# Designing a minibinder for an archaeal Roadblock/LAMTOR2 protein

W75, the only tryptophan in this archaeal Roadblock/LAMTOR2 domain-containing protein, sits on a strand flanked by helices. An 89-residue minibinder pairs its first strand with that strand and sets its own helices on either side. None of these binders has been made or assayed, so all structures and binding effects are predictions.

Target: MYFQGVDMLQRLLATFGRIDGVQAAAVVDVDMNEIATFLTPELKGLQISHGLSDSLRETGRAASQASLGELQQFWVESESGNLILAPLSGGFTLFVSSQGTSNIGRLRHEVQARTSVIEDLLR

Starting binder: MKKNYIFLIEVKNNKKFIEKYKGKQKKYSDEETNKKYKELREEFRKGGDKKEIQEKLSKLFGGPIIMAEAKNHKEFIKELRKLVKEAKK

Structure prediction before any mutation:
Amino acid sequence: MYFQGVDMLQRLLATFGRIDGVQAAAVVDVDMNEIATFLTPELKGLQISHGLSDSLRETGRAASQASLGELQQFWVESESGNLILAPLSGGFTLFVSSQGTSNIGRLRHEVQARTSVIEDLLR
Amino acid sequence: MKKNYIFLIEVKNNKKFIEKYKGKQKKYSDEETNKKYKELREEFRKGGDKKEIQEKLSKLFGGPIIMAEAKNHKEFIKELRKLVKEAKK
């Protein structure tokens, strides 16, 4: 499914590049199609892993089963880099990756701040 | 990657958390928040009190935070499911 706001979405995703350490930001659908993608020059041509949306959904189910609440963000940190996944309405997923030294608090905030606008653009 | 990953989840605020901490969350700059987060993460890796660290993280970010160290996503899911068993004790 393609949305009229894809150009605007790509420009919005590119604003993550202003955050120190961010290497990629993408929105993918339930079938792992990349709806919009921002990559730094070092990653030009890279495609997002197909397994990430499934991991997010499984994590959300486990959190609900443990009575923790509705999943809002999921982070994976390592020395080589960080991944942040956020569920969006309609089964879409926001993906952001960054270097291991990035400011996680700022990145969490910036992801949270953009979620509703991204969802509006996907309608 | 051979080293364990740090996994975190943030969930939508539940009523108990909101009511318990209403008006008590401090505002920190992005730099101060990142510094405090890194200190808590290091305490966690050194075997600090997991429950206390997660409470501090939850206050820092303004929402319920679960943190776990695991070698992969599958092991992280097992950690989440242990919380169900502990709650039913």
């Amino acid at each position: 499914m393609y949305f009229q706001g894809v150009d605007m979405l790509q420009r919005l995703l590119a604003t993550f590049g202003r955050i120190d350490g961010v290497q990629a930001a993408a929105v993918v659908d339930v079938d792992m199609n990349e709806i919009a993608t921002f990559l730094t020059p070092e990653l030009k041509g890279l495609q997002i892993s197909h397994g990430l949306s499934d991991s997010l959904r499984e994590t959300g189910r486990a959190a609900s089963q443990a009575s923790l609440g509705e999943l809002q963000q999921f982070w994976v940190e390592s020395e080589s880099g960080n991944l942040i996944l956020a569920p969006l309405s309609g089964g879409f997923t926001l993906f952001v990756s960054s270097q291991g030294t990035s400011n996680i608090g700022r990145l969490r905030h910036e992801v949270q701040a953009r979620t509703s606008v991204i969802e509006d653009l996907l309608r | 990657m051979k080293k364990n990953y740090i996994f975190l989840i943030e969930v939508k605020n539940n009523k108990k958390f909101i009511e318990k901490y209403k008006g008590k969350q401090k505002k920190y700059s992005d730099e101060e928040t990142n510094k405090k987060y890194k200190e808590l993460r290091e305490e966690f890796r050194k075997g600090g009190d997991k429950k206390e660290i997660q409470e501090k993280l939850s206050k820092l970010f303004g929402g319920p935070i679960i943190m776990a160290e695991a070698k992969n996503h599958k092991e992280f899911i097992k950690e989440l499911r242990k919380l169900v068993k502990e709650a039913k004790k």

Each trial edits the parent sequence, meaning the best binder so far. Edited residues always belong to the binder.

## Trial 1

Problem: Strand residue L8 rests on target W75, loop residue K12 pairs with target E70, and helical R41 forms a salt bridge with target E77. What do L8→N, K12→N and R41→N do?

Solution: Predicted affinity decreases. Backbone pairing survives, but a hydrogen bond replaces the salt bridge, and polar asparagine probably suits the tryptophan less well.

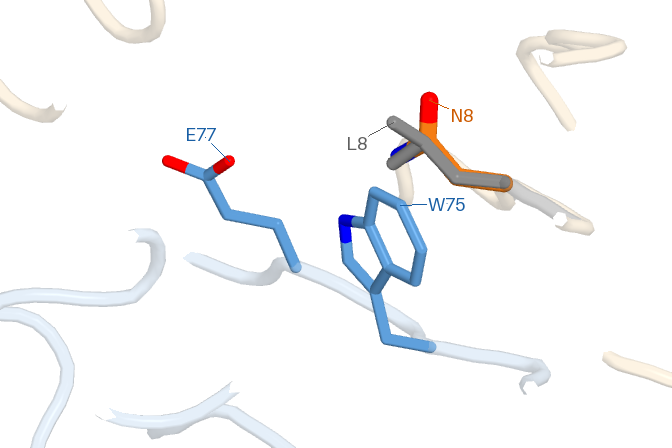
L8→N near target W75 and E77, with the old side chain gray, the new orange and target residues blue. Dashes in these pictures mark polar contacts in a single prediction; the discussion ignores those that don't recur across predictions.

## Trial 2

Problem: L8 touches target W75, V11 the target's L68–E70 loop, and D30 target N103 and R106. What follows from L8→F, V11→Q and D30→Q?

Solution: Predicted binding is weaker. F8 reaches target I104 and Q30 finds new contacts, but Q11 only grazes the target, so lost loop packing may be the cost.

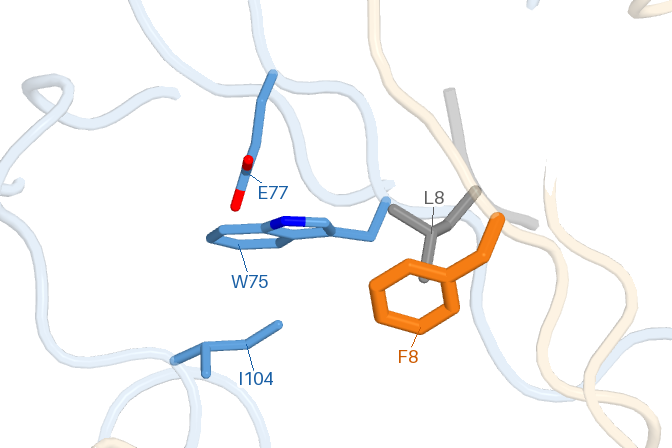
L8→F near target W75, E77 and I104.

## Trial 3

Problem: Strand residue I9 lies against target L71 and F74, while Y37, in helix 2, hydrogen-bonds to target E77. How do I9→E and Y37→F fare?

Solution: Predicted affinity decreases sharply, and the binder cannot be placed reliably. A charge among hydrophobic side chains is the likeliest cause.

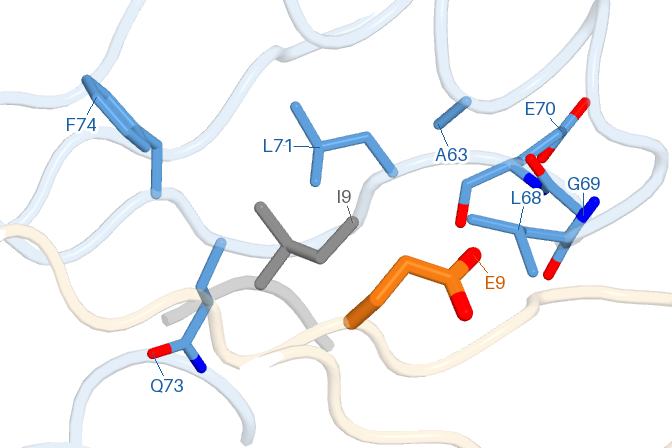
I9→E near target L71 and F74.

## Trial 4

Problem: E10 forms a salt bridge with target R108, Y37 meets target E77 and I104, and L83 brushes target A66 and L68. What about E10→R, Y37→F and L83→E?

Solution: Predicted binding is about the same. R10 faces a like charge but hydrogen-bonds to target Q112, F37 stays on target I104, and E83 meets target L68. Tolerance of F37 points to I9→E as the trouble in trial 3.

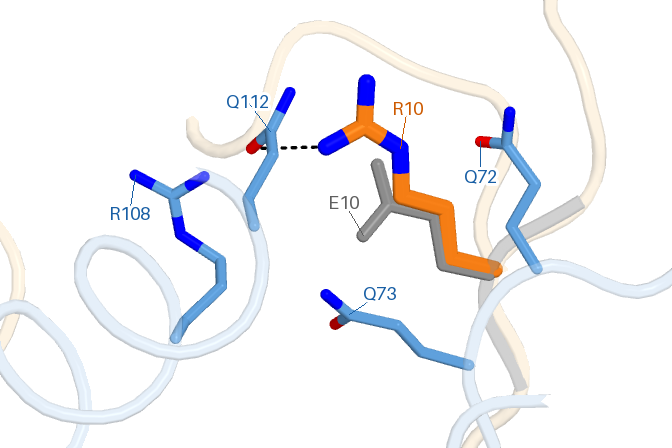
E10→R near target R108 and Q112.

## Trial 5

Problem: K12 pairs with target E70, Y37 covers target E77 and I104, and F61, in helix 3, leans on target R108. What do K12→D, Y37→A and F61→N bring?

Solution: Predicted binding is much weaker. D12 and N61 keep their partners, but A37 has no lasting contact. Removing the aromatic rings probably costs packing.

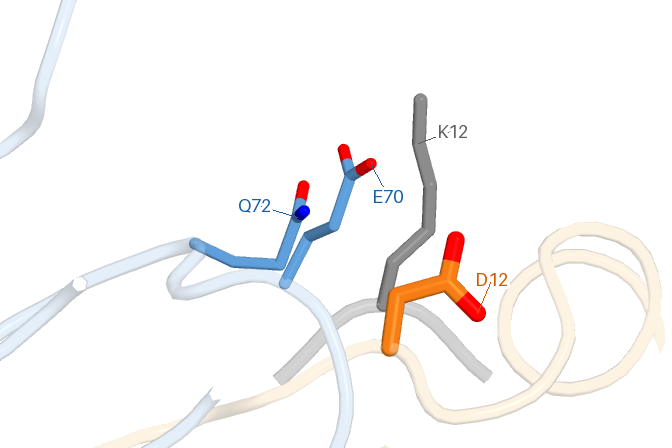
K12→D near target E70 and Q72.

## Trial 6

Problem: At opposite ends of the strand, Y5 touches target V76 and S78, and V11 the target's L68–E70 loop. Do Y5→L and V11→I matter?

Solution: Predicted affinity holds roughly steady. Both keep their contacts and I11 adds target L71, suggesting that these hydrophobic replacements fit comparably.

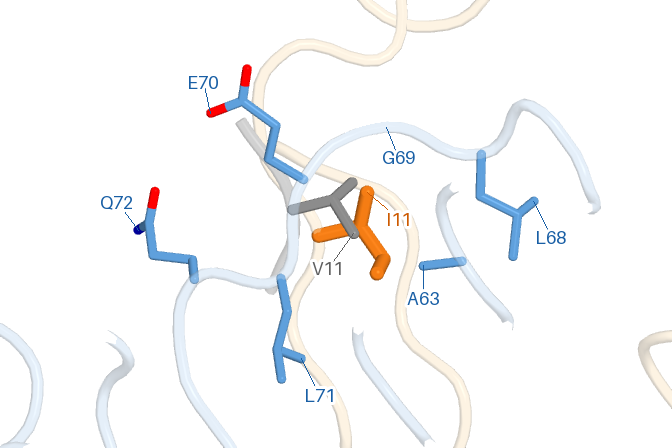
V11→I near target L68, E70 and L71.

## Trial 7

Problem: F61 contacts target R108, and H73, in helix 4, hydrogen-bonds to target S55 and T59. What happens with F61→E and H73→L?

Solution: Predicted affinity decreases greatly. E61 gains a salt bridge to target R108, but L73 loses the histidine's hydrogen bonds, and binder N34 and Y37 lose theirs. These losses apparently outweigh the gain.

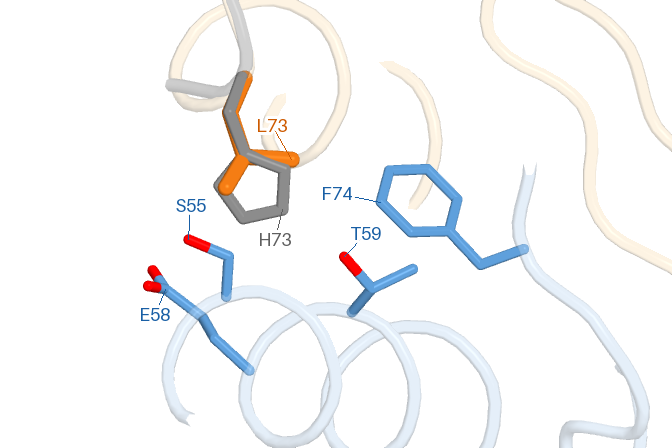
H73→L near target S55, T59 and F74.

## Trial 8

Problem: I6 pairs with target E77, E10 attracts target R108, and N34 hydrogen-bonds to the backbone of target I104. How do I6→N, E10→Y and N34→W compare?

Solution: Weaker binding is predicted. The strands stay paired, but Y10 trades a salt bridge for packing and W34 does likewise with a hydrogen bond, probably poor exchanges.

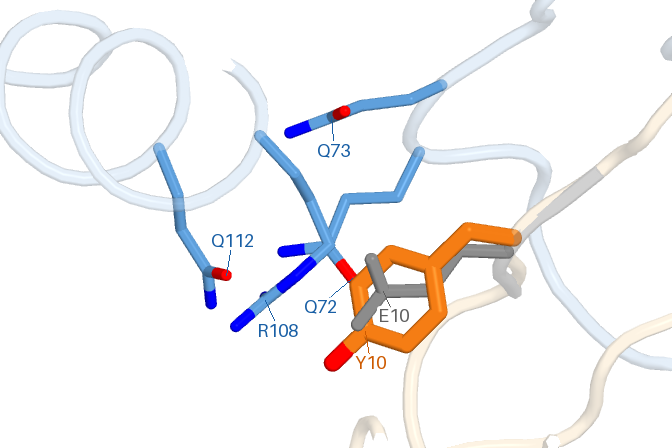
E10→Y near target Q72, Q73 and R108.

## Trial 9

Problem: Y5 touches target V76 and S78, Y37 target E77 and I104, and L80, in helix 4, target A62. What comes of Y5→N, Y37→L and L80→W?

Solution: Predicted binding is far weaker. L37 loses target E77, and W80 spreads over target T59, A62 and A63. Its bulk may shift the helix, since binder H73 loses its bond to target S55.

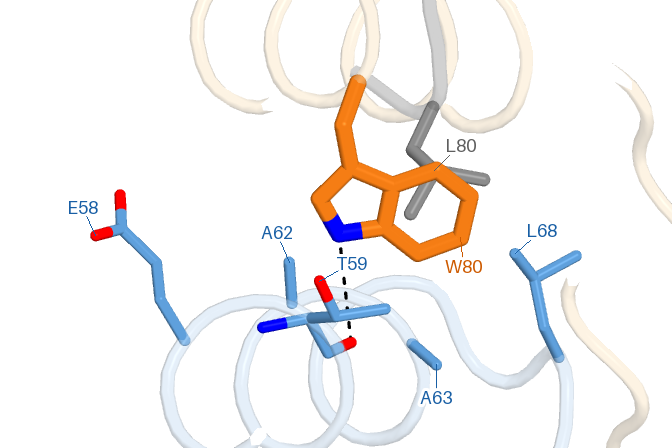
L80→W near target T59, A62 and A63.

## Trial 10

Problem: I9 sits against target L71 and F74, and L80 against target A62. What do I9→M and L80→I do?

Solution: Predicted affinity decreases. I80 keeps its contact, while M9 leaves target F74 for A63. Both edits are hydrophobic, so shape seems to matter.

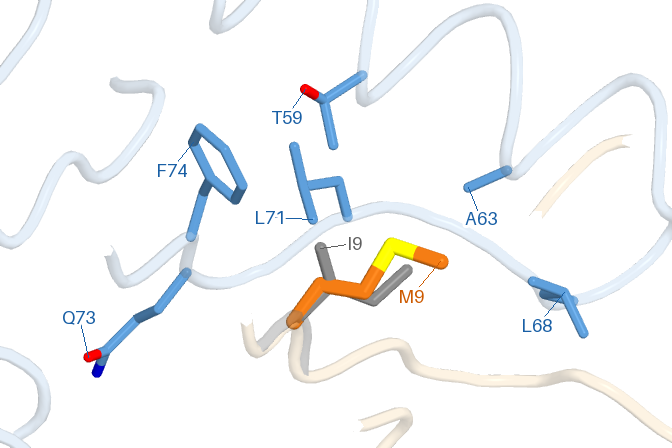
I9→M near target A63, L71 and F74.

## Trial 11

Problem: V11 meets the target's L68–E70 loop, N13 has no stable partner, and N34 bonds to the backbone of target I104. What about V11→I, N13→P and N34→D?

Solution: Predicted affinity increases, and all three edits enter the parent sequence. D34 bonds to the backbones of target I104 and G105, at a helix start, where negative charge is generally favorable. P13 may stiffen its loop, and I11 keeps the valine's contacts. No single edit can be credited.

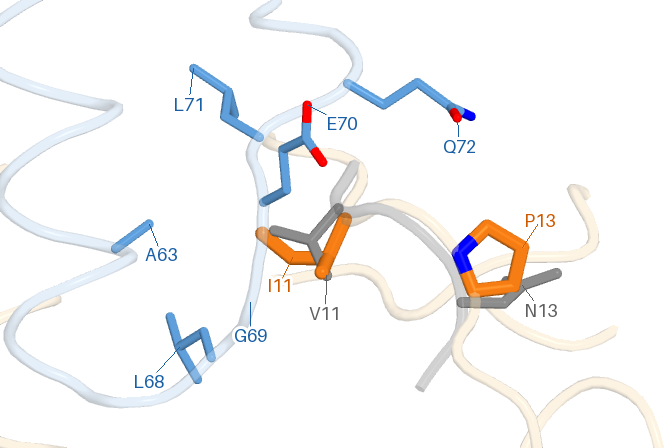
V11→I and N13→P near target L68, E70 and Q72.

## Trial 12

Problem: I9 still touches target L71 and F74, and L80 target A62. How do I9→V and L80→M fare?

Solution: Predicted binding is stronger, and both edits are kept. V9 adds target T59, while M80 spans target T59, A62 and A63. Compact valine and flexible methionine may fit this shared patch better together.

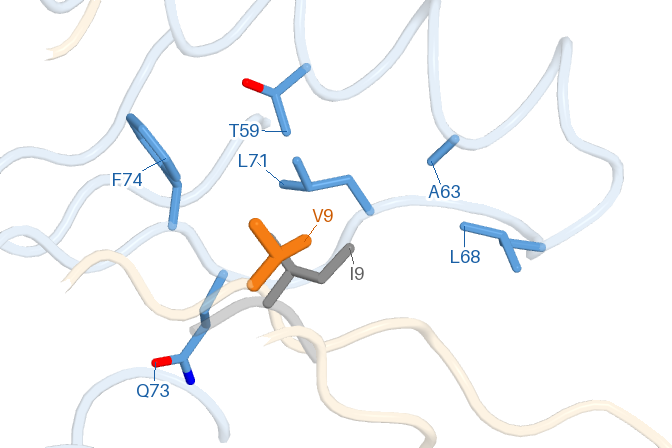
I9→V near target T59, L71 and F74.

## Trial 13

Problem: E10 forms a salt bridge with target R108, while loop residue P64 has no regular target contact. What follows from E10→D and P64→L?

Solution: Predicted affinity decreases. D10 keeps the bridge and L64 reaches target L68, so their contacts do not explain it. Losing proline may loosen the binder.

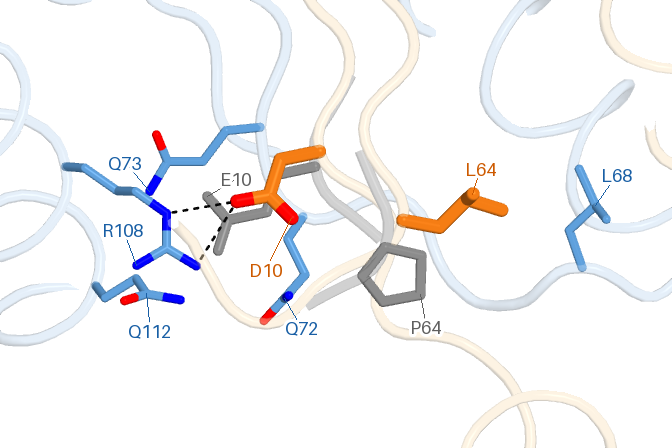
E10→D and P64→L near target R108 and L68.

## Trial 14

Problem: Strand residue F7 lies on target F74 and V76, I11 on target G69–L71, and Y37 on target E77 and I104. What do F7→P, I11→T and Y37→K bring?

Solution: Much weaker binding is predicted, with no dependable model of the complex. Proline probably distorts the strand, and both aromatic rings are gone.

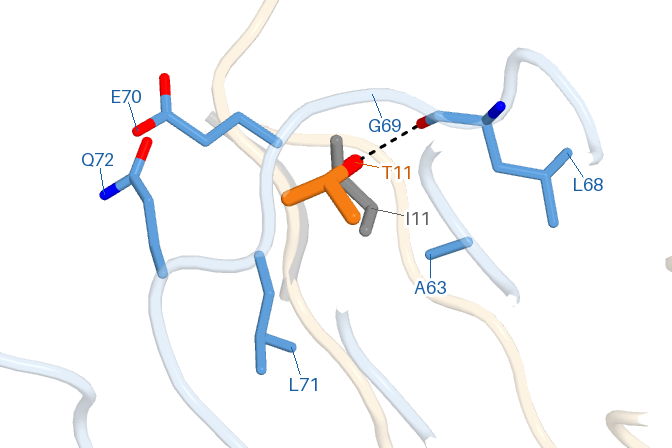
I11→T near target G69, E70 and L71.

## Trial 15

Problem: Y5 touches target V76 and S78, I11 meets target G69–L71, and D34 bonds to target I104. What happens with Y5→H, I11→V and D34→Y?

Solution: Predicted binding is weaker. H5 keeps its partners, but V11 loses target L71, and Y34 bonds to target S102 instead of the helix start. Either change could be responsible.

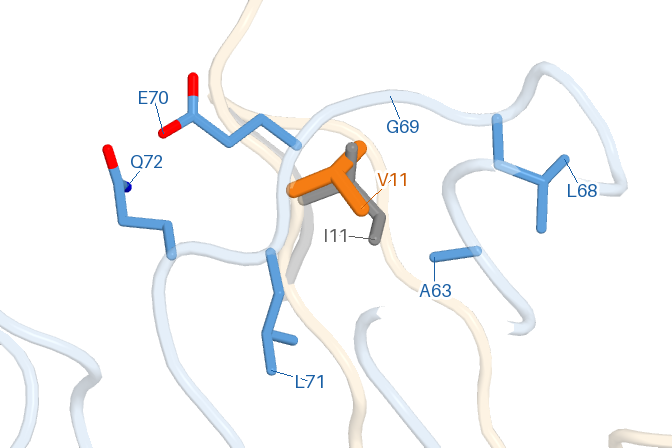
I11→V near target G69, E70 and L71.

## Trial 16

Problem: V9 contacts target T59, L71 and F74, and A87, in helix 4, contacts target A66. How do V9→L and A87→L compare?

Solution: Predicted affinity decreases. Both leucines keep those partners, but binder M80 loses target T59, hinting at crowding.

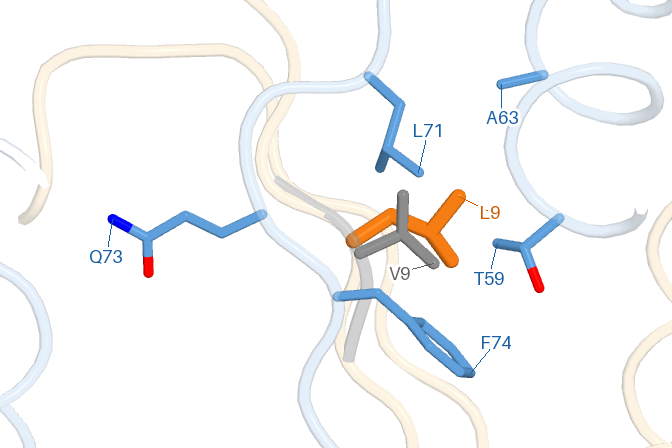
V9→L near target T59, A63, L71 and F74.

## Trial 17

Problem: V9 and M80 share target T59, and P13 skims target Q72. What comes of V9→L, P13→N and M80→I?

Solution: Binding is predicted to be weaker. L9 retains its contacts and N13 hydrogen-bonds to target E70, but I80 touches only target A62. Isoleucine probably lacks methionine's reach.

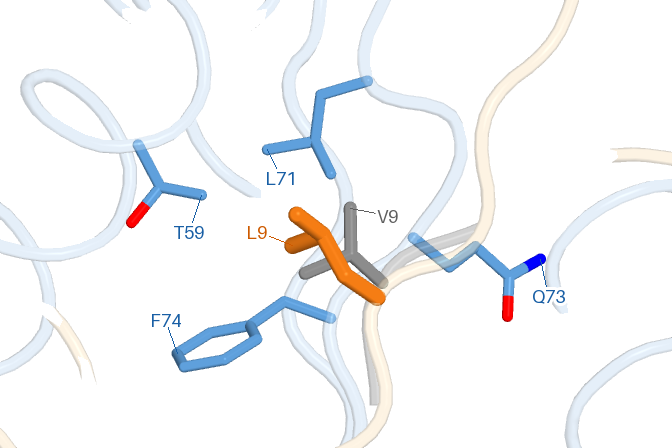
V9→L near target T59, L71 and F74.

## Trial 18

Problem: Y5 touches target V76 and S78, T33 meets target G105, and R81 forms a salt bridge with target E58. Do Y5→H, T33→Q and R81→H matter?

Solution: Predicted affinity is essentially unchanged. H5 keeps its contacts, Q33 hardly engages, and the lost bridge appears dispensable. Tolerance of H5 suggests that the other edits drove trial 15.

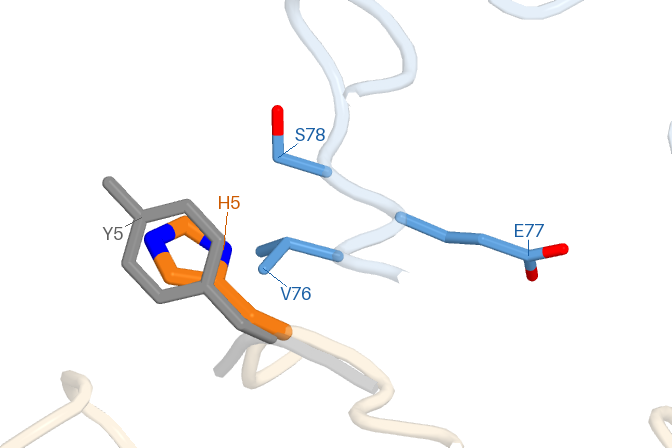
Y5→H near target V76 and S78.

## Trial 19

Problem: M1 has no persistent target contact, I6 pairs with target E77, and E10 forms a salt bridge with target R108. What do M1→N, I6→L and E10→D do?

Solution: Predicted affinity increases, and the edits are kept. N1 stays free and L6 preserves the pairing. D10 holds the bridge while adding a hydrogen bond to target Q72 and packing against target Q72 and Q73. That fit may help, but E10→D also appeared in the setback of trial 13, so its companions probably matter.

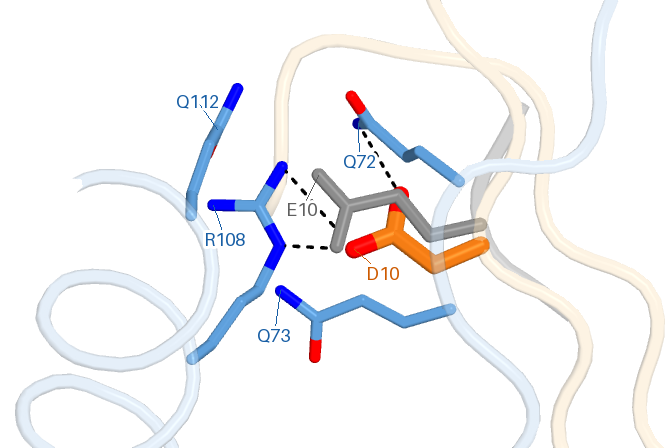
E10→D near target Q72, Q73 and R108.

## What this target wants

The best design comes from trial 19, with far stronger predicted binding than the start. It carries M1→N, I6→L, I9→V, E10→D, V11→I, N13→P, N34→D and L80→M.

Final binder: NKKNYLFLVDIKPNKKFIEKYKGKQKKYSDEETDKKYKELREEFRKGGDKKEIQEKLSKLFGGPIIMAEAKNHKEFIKEMRKLVKEAKK

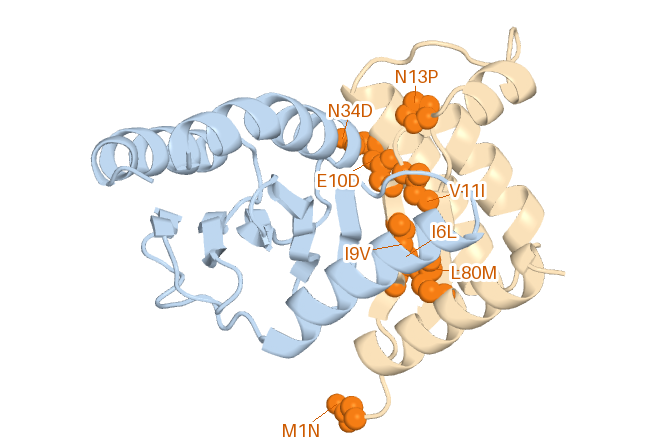
The final complex, with the target pale blue, the binder pale orange and side chains that differ from the start as orange spheres.

The predictions favor a binder strand paired along target E70–E77, with hydrophobic side chains at binder positions 7, 8, 9 and 11. Compact V9 together with flexible M80 best suits the patch around target T59, A62 and F74. Among the binder's polar residues, they favor D34 at the start of the target's I104 helix, D10 beside target Q72 and R108, and hydrogen-bonding H73 near target S55. Aromatic rings at binder positions 37 and 61 and the salt bridge from binder R41 also seem worth keeping, while positions 5 and 81 appear more tolerant.

Because edits came in groups, these preferences are inferences. The predictions argue against proline within the binder's strand, charge or longer side chains at position 9, bulky rings at 34, nonaromatic residues at 37, and tryptophan or isoleucine at 80.